The target is chemotaxis protein CheX from an Omnitrophica bacterium.

Target sequence: MKSAHINPFLTACTDVFMEATSNVLERKEVTTERIETLRFPVTVFLGIAGPLWGQVFYCFEKDTARRTAGKMMGLATPPAELDELSLSAVAELGNIMTGRAIHEFEKMDLQLILTPPSVLLGDRIEYFFSIPTVNIHFTCPFGDIVASVGLVDTQLPPEAPIVVSKKLD

Starting nanobody, numbered sequentially along its chain: EVQLVESGGGLVQPGGSLRLSCVGSGRSLSIYTVGWYRQAPGQEPEFLARIEPEGSTEYADSVKGRFTISRDLAKSTVYLQMDYLKPEDTAVYYCNARRKFQAPEAWGQGTQVTVSS

Folding the sequences together gives this model.
């Protein structure tokens, strides 16, 4: 994945987090391992479509998600639990971050759309995605946040079909 | 919190164009849903257009194709470009900013638009 595809997300995440929470989000490192397990208990997921195709994940510990949601809602203290309203706030953060990032792609004449955000809750959720991801590890006063971005050019030959099997019992 | 000031109104002939500006201060407009509304005397406010923080837009049917909402995040400004103006577009135009999960919403004081020969 080219740096031109990652830099919009670096800038969007740091700017939006400051604007939405009044707190600094700092990049710690960038890694490129394939994600096979979502290790964080809270994950905001969005699809991206257009000339570039793929997915983005924003991963939080529960406490980090609670404190982030509290700031999104303007609360003096964070919610005691990740209730439906808190999860909606965290999902909206991912939505704004992604929308801001893809706006930079429009400046490069790449018209992208995003899906509505979804929130995945659970420990060690197994996940299969054949597109290589770049993982941006951020830190803020509430804990760590990981943004995992997997984008490919749709004009390139497609890779082998992904077969996802789910055993229903 | 966020304070809004509209400008760019005035007198224009039918068929003409105007560009309204909504400048936000106190906070950046980038995380707000910003909308344009208008109100003629004795009538209820009418929604015209809005832009969401992620950049998507929505228009009322009455102005679709003639009005365009846009923004300049660096200037904390939202614009309403109004083309092919008609006498029935005469009203006071207001911008509104709402942050999801927080109330109350903010309103500007309005700018007068008059479309007349």
């Amino acid at each position: 994945m080219k740096s031109a595809h990652i830099n919009p997300f670096l800038t969007a995440c740091t700017d939006v987090f400051m604007e939405a929470t009044s707190n600094v989000l700092e990049r710690k490192e960038v890694t490129t391992e394939r994600i096979e397990t979502l290790r964080f208990p809270v994950t905001v997921f969005l699809g991206i479509a257009g000339p570039l195709w793929g997915q983005v994940f924003y991963c939080f510990e529960k406490d980090t998600a609670r404190r982030t949601a509290g700031k999104m809602m303007g609360l003096a203290t964070p919610p005691a639990e990740l209730d439906e309203l808190s999860l909606s706030a965290v999902a909206e953060l991912g939505n704004i971050m992604t929308g801001r990032a893809i706006h930079e792609f429009e400046k490069m004449d790449l018209q992208l759309i995003l899906t509505p955000p979804s929130v995945l809750l659970g420990d060690r959720i197994e996940y299969f995605f054949s597109i290589p991801t770049v993982n941006i590890h951020f830190t803020c006063p509430f804990g760590d946040i990981v943004a995992s971005v997997g984008l490919v050019d749709t004009q390139l030959p497609p890779e082998a079909p992904i077969v996802v099997s789910k055993k229903l019992d | 919190e966020v304070q809004l000031v509209e400008s760019g109104g005035g007198l224009v002939q039918p068929g003409g164009s105007l560009r309204l500006s909504c400048v936000g201060s106190g906070r950046s407009l980038s995380i707000y849903t910003v909308g344009w509304y208008r109100q003629a005397p004795g009538q209820e406010p009418e929604f015209l257009a809005r832009i969401e923080p992620e950049g998507s837009t929505e228009y009322a049917d009455s102005v679709k194709g003639r009005f365009t909402i846009s923004r300049d995040l660096a200037k904390s400004t939202v614009y309403l470009q109004m083309d092919y103006l008609k006498p029935e577009d005469t009203a006071v135009y207001y911008c509104n900013a709402r942050r999801k999960f927080q109330a109350p919403e903010a309103w500007g004081q309005g700018t007068q638009v008059t479309v007349s020969s």

All structures and binding outcomes here come from prediction, and none has been measured.

Round 1 tries S28L/S30F/R99Y/Q102N, and the binder shows a large loss of predicted affinity against the starting design. Beforehand, binder Ser30 hydrogen-bonds to target Glu19 and Arg100, and Ser28 grazes Glu19. In the binder's CDR3, Arg99 and Gln102 bond to the target backbone at Ala20 and Met72, respectively. The variant cannot be placed reliably, and no single swap can be blamed.

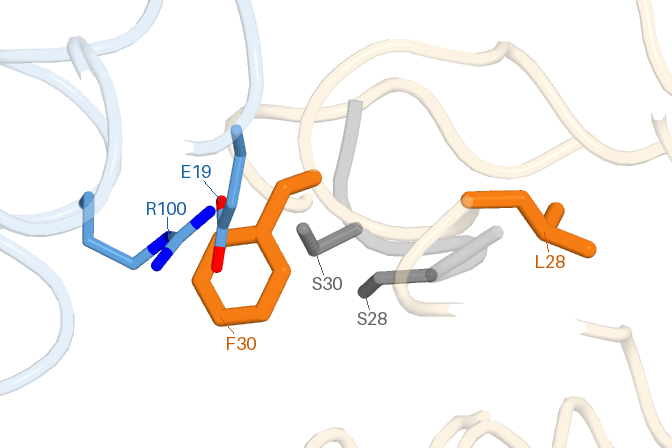
S30F and S28L are laid onto the earlier pose near target Glu19 and Arg100, with old side chains gray, new ones orange and target residues blue. Throughout, dashed lines are the polar contacts of just the one model drawn; the discussion ignores those that don't recur across predictions.

Round 2 makes S30K alone, and binding is expected to fall sharply. The small hydroxyl that bonds to target Glu19 and Arg100 gives way to a long, positive side chain, and no dependable pose emerges. Lysine could in principle pair with Glu19, but it may be too long for this spot.

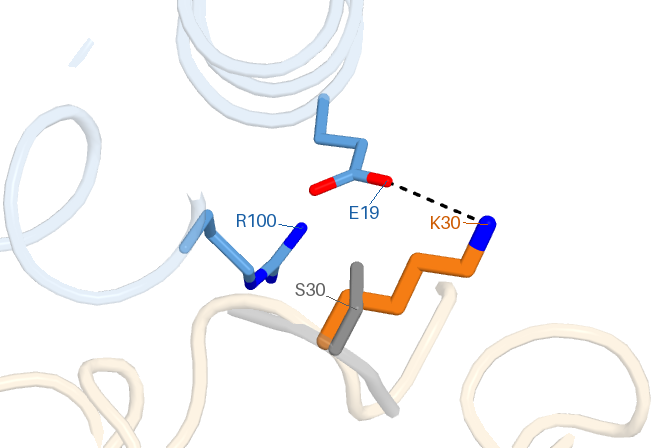
S30K is shown with target Glu19 and Arg100.

Round 3 assesses P53G, whose predicted binding is much stronger than the starting design's. Pro53 in CDR2 rests against target Ile96, whereas glycine only brushes Ile96 and Glu92. Binder Arg27 gains hydrogen bonds to the target backbone at Ala20, Lys71 and Met72, while Ser30, Ile31 and Arg99 lose contacts with target Arg100, Glu19 and Ala20, respectively. Removing the rigid ring may let the loops settle more comfortably against the helices. P53G is carried forward.

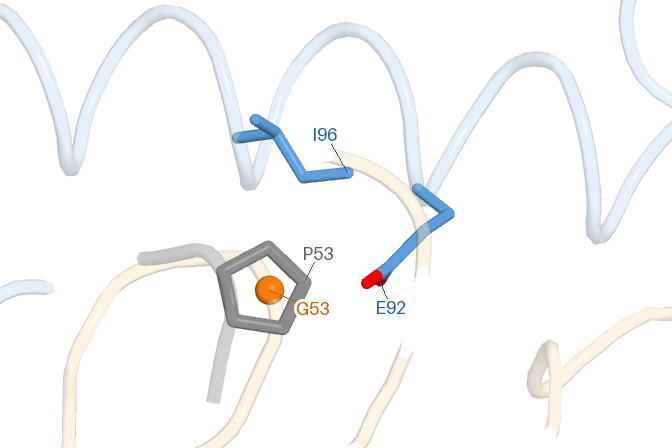
P53G is shown with target Glu92 and Ile96.

Round 4 evaluates S30D/G53P/K100S/F101Y, which is predicted to bind far more weakly than the best design so far. Besides restoring the proline, it puts an acid beside target Glu19 and removes binder Lys100's salt bridge to target Glu92. It also adds a hydroxyl to the ring lying against target Met72, Met73, Ser88, Ala89 and Glu92. Any of these could hurt, and the model offers no trustworthy pose.

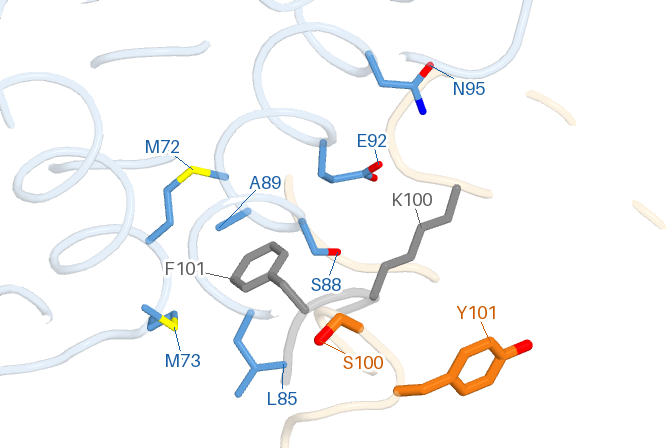
F101Y and K100S are laid onto the earlier pose near target Met72, Met73 and Glu92.

In round 5, R27Q/S28H/E54A would seem to leave predicted affinity about where it was. Binder Gln27 gives up the arginine's backbone bonds and only skims target Lys71, Met72 and Gly74. His28 and Ala54 keep their predecessors' contacts with target Glu19 and Asn95, respectively. The contacts do not show what offsets the lost bonds, and the swaps are not kept.

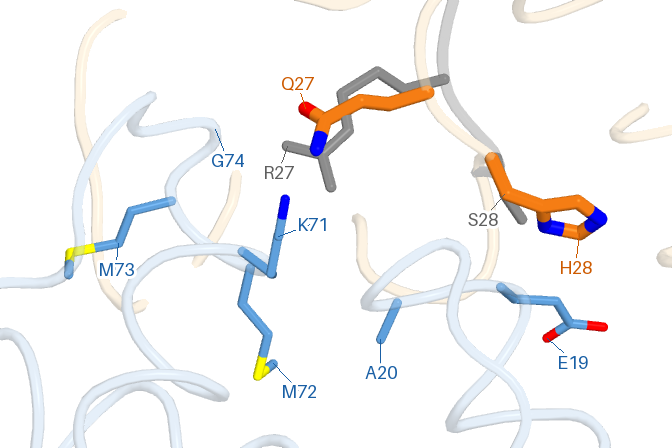
R27Q and S28H are shown with target Glu19, Ala20, Lys71 and Met72.

In round 6, the binder carrying R27Q/E54A/A103I loses predicted affinity compared with the best design so far. Its Gln27 again misses the backbone bonds, merely grazing target Glu19. Ala54 stays on target Asn95, and Ile103 finds no steady partner. The missing bonds are a plausible cost, even though binder Ser30 regains its bond to target Arg100.

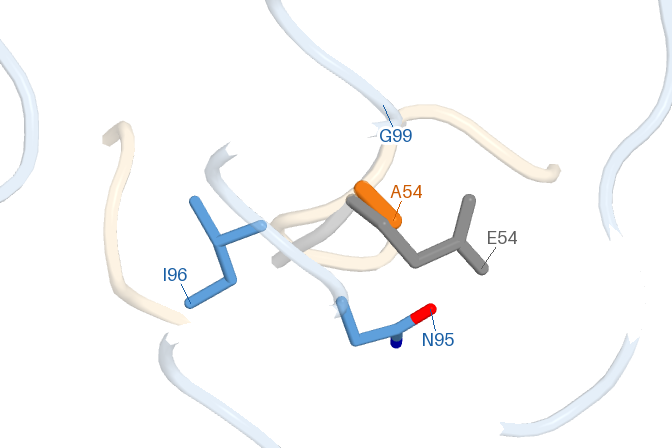
E54A is shown with target Asn95, Ile96 and Gly99.

With S28H alone in round 7, binding is expected to drop steeply. Histidine lies against target Glu19 as serine did, but binder Arg27 and Gln102 lose backbone bonds to target Lys71 and Met73, respectively, and Ser30 sits less closely against Glu19. The ring may disturb its neighbours, although round 5 suggests that any such penalty depends on the accompanying swaps.

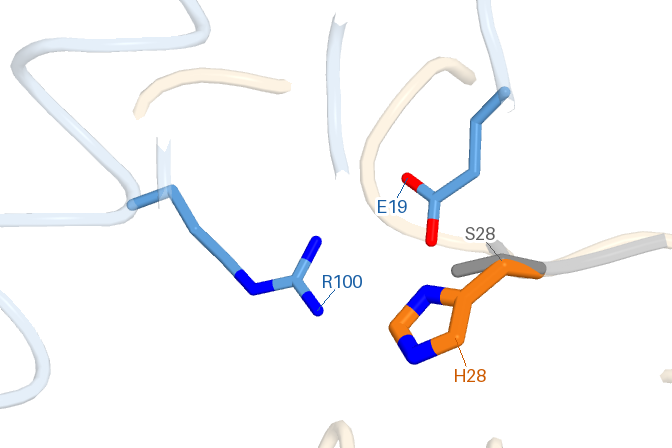
S28H is shown near target Glu19 and Arg100, with the old binder laid onto the new pose.

Round 8 assesses I31V/E54N/F101Q/Q102Y, and its modelled binding is far weaker. In the best design so far, Ile31 covers target Ala20 and Ile96, Glu54 meets target Asn95, and Phe101 and Gln102 both engage target Met73. The variant has no reliable placement. Shortening the isoleucine and making position 101 polar probably sacrifices hydrophobic contact, though neither change is isolated.

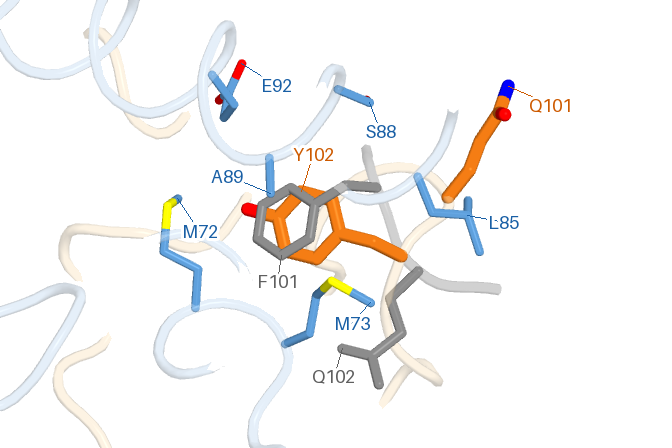
F101Q and Q102Y are shown with target Met72, Met73, Ala89 and Glu92.

Round 9 evaluates E54Q/K100F/F101L/Q102W, and this binder is computed to bind much more weakly. Alongside the change next to target Asn95, it replaces the CDR3 stretch that supplies the salt bridge to target Glu92, the ring against the methionines and the bond to the Met73 backbone. No convincing pose results, which suggests that hydrophobic bulk alone cannot stand in for this stretch's shape.

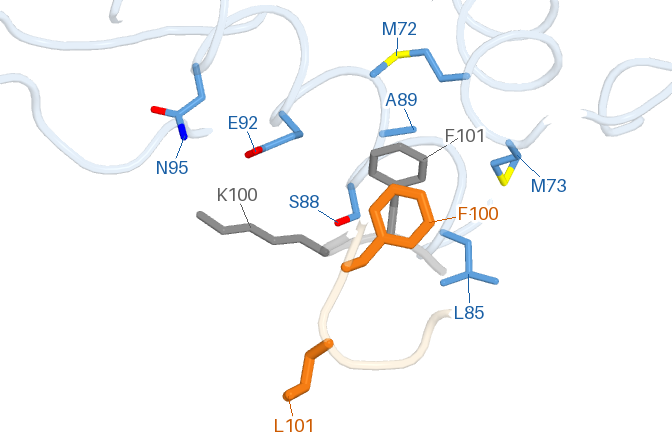
F101L and K100F are laid onto the earlier pose near target Met72, Met73 and Glu92.

In round 10, R27Q alone appears to leave predicted affinity lower. Binder Arg27 bonds to the backbone of target Ala20, Lys71 and Met72, while glutamine holds no lasting contact. In this setting, the shorter, neutral side chain seems unable to reach those partners.

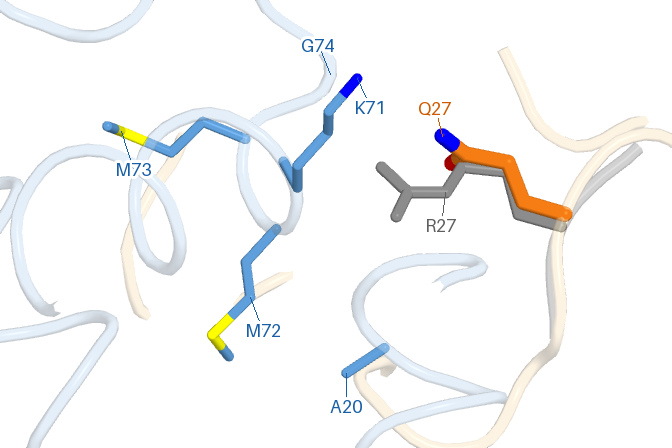
R27Q is shown with target Ala20, Lys71 and Met72.

In round 11, the binder carrying S28H/E54A/R99S/A103I shows a gain in predicted affinity over the best design so far. His28 and Ala54 remain against target Glu19 and Asn95. Ser99 drops the arginine's bond to the target Met72 backbone, Ile103 makes no steady contact, and framework Leu73 comes to rest on target Arg100. Removing Glu54's charge near target Glu92 may help, but E54A brings no net gain in rounds 5 and 6, so the contacts leave the improvement unexplained. All four swaps are carried forward, including S28H, which fares badly alone.

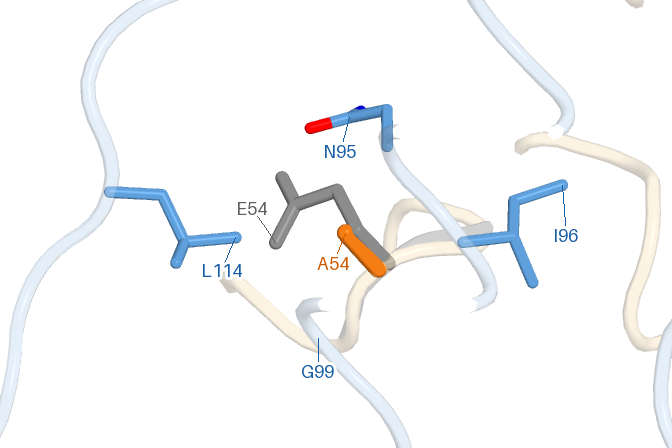
E54A is shown with target Asn95, Ile96, Gly99 and Leu114.

With R27G/G53V/Q102R in round 12, binding is expected to decrease greatly. Glycine removes the side chain that bonds to target Ala20, Lys71 and Met72, valine adds bulk beside target Ile96, and arginine replaces the amide bonded to target Met73. Each is a plausible liability, but the pose is too uncertain to separate them.

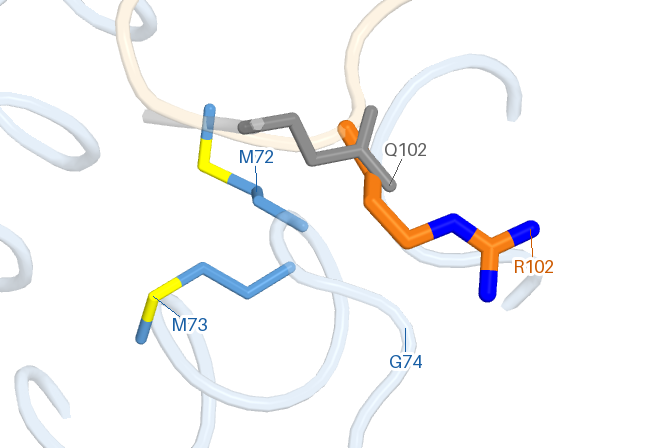
Q102R is shown with target Met72, Met73 and Gly74.

Round 13 assesses R27Q/Y32F/P104A, whose predicted binding is stronger than that of the best design so far. This time binder Gln27 does bond to the backbone of target Lys71 and Met72. Positions 32 and 104 have no steady target contact before or after. Yet binder Gln102 gains a backbone bond to Met72 and Ile103 reaches target Leu85, while Lys100 loses its salt bridge to target Glu92. Removing Pro104 may let CDR3 rearrange, though no variant isolates that effect. All three swaps are carried forward.

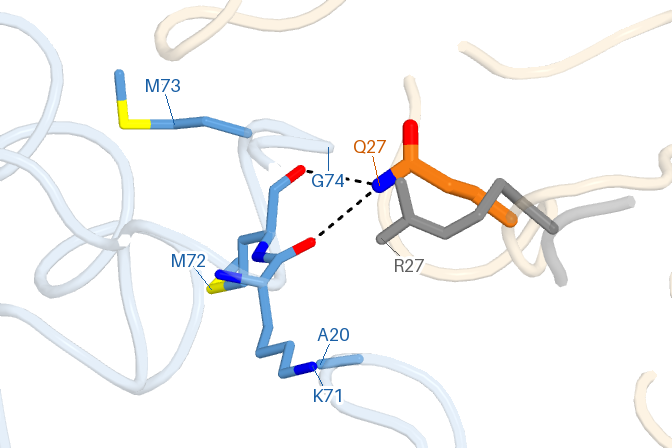
R27Q is shown with target Lys71, Met72, Met73 and Gly74.

Round 14 evaluates S30N, which is predicted to bind far more weakly. The serine's hydrogen bond to target Glu19 disappears and the pose shifts, leaving asparagine in faint contact with target Ala20, Met72, Glu92 and Ile96. Binder Gln27 loses its backbone bonds, and His28 moves from target Glu19 to Gly74. Even a modestly larger polar side chain seems enough to unseat CDR1.

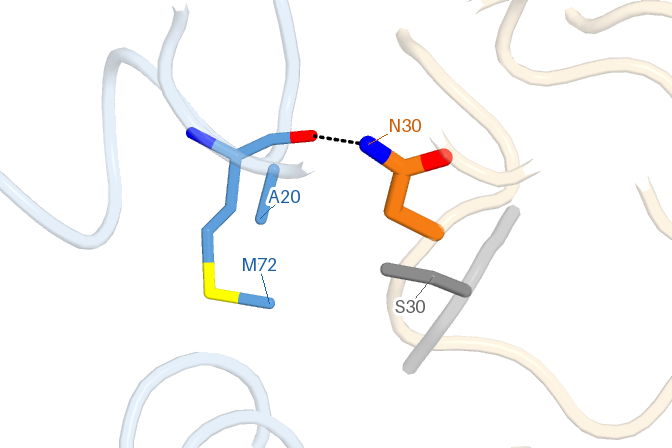
S30N is shown near target Ala20 and Met72, with the old binder laid onto the new pose.

In round 15, Q27A/I31F/I103M would seem to leave predicted affinity much lower. Binder Phe31 keeps target Ala20 and Ile96 and spreads onto Val16, Glu19 and Met72. However, Ala27 loses the bonds to target Lys71 and Met72, Met103 leaves target Leu85, and binder Gln102 loses its backbone bonds. The broader contact apparently fails to repay those losses.

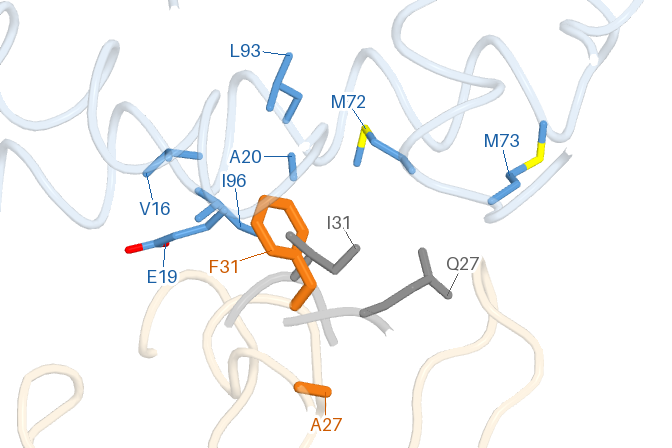
I31F and Q27A are shown with target Val16, Glu19, Ala20, Met72 and Ile96.

In round 16, the binder carrying Q27E/H28Y/I31F/G53L shows a large loss of predicted affinity. Glutamate lacks the amide donor that Gln27 offers the backbone of target Lys71 and Met72, and the other swaps enlarge side chains facing target Glu19, Ala20 and Ile96. Lost bonding and crowding are both plausible, but there is no firm pose to confirm either.

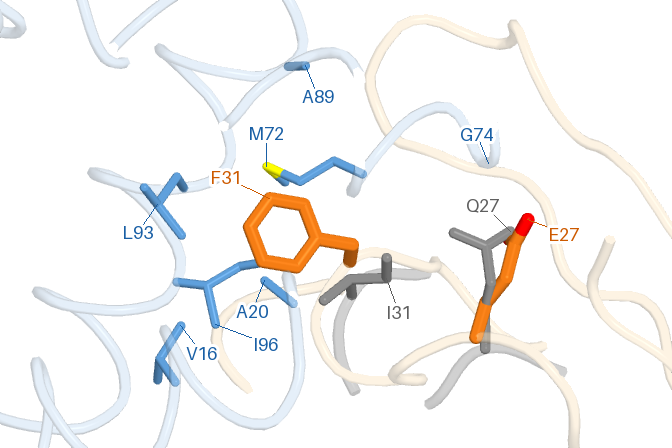
I31F and Q27E are laid onto the earlier pose near target Ala20, Met72 and Ile96.

The best design overall comes from round 13. It carries R27Q/S28H/Y32F/P53G/E54A/R99S/A103I/P104A, has a confidently modelled interface, and is predicted to bind far better than the start.

Final sequence: EVQLVESGGGLVQPGGSLRLSCVGSGQHLSIFTVGWYRQAPGQEPEFLARIEGAGSTEYADSVKGRFTISRDLAKSTVYLQMDYLKPEDTAVYYCNARSKFQIAEAWGQGTQVTVSS

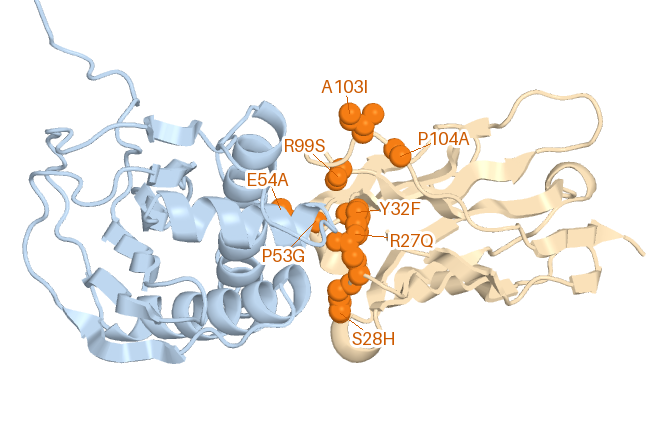
The final complex shows the target in pale blue and the binder in pale orange, with side chains that differ from the start as orange spheres.

Against CheX, the predictions favor a binder that hydrogen-bonds to the target backbone from Lys71 to Met73 and covers the neighbouring helical surface. Binder Gln102 and a donor at position 27 supply those bonds. Arginine serves at 27 in the earlier designs, while glutamine bonds there only alongside the later swaps. For hydrophobic cover, the predictions favor Phe101 against target Met72, Met73, Ala89 and Glu92, Ile31 against target Ala20 and Ile96, and Ile103 against target Leu85. Binder His28, Ala54 and Leu73 add contacts with target Glu19, Asn95 and Arg100, respectively, and a salt bridge to Glu92 appears dispensable.

The clearest single-swap evidence favors small binder residues: Ser30 bonded to target Glu19, and Gly53 beside target Ile96. The predictions disfavor lysine or asparagine at 30 and proline at 53. Every variant that enlarges Gly53 or replaces Ile31, Phe101 or Gln102 also fares far worse, though always with other swaps present. Positions 27 and 28 are best judged in combination, since swaps that lower predicted binding alone appear in the best design.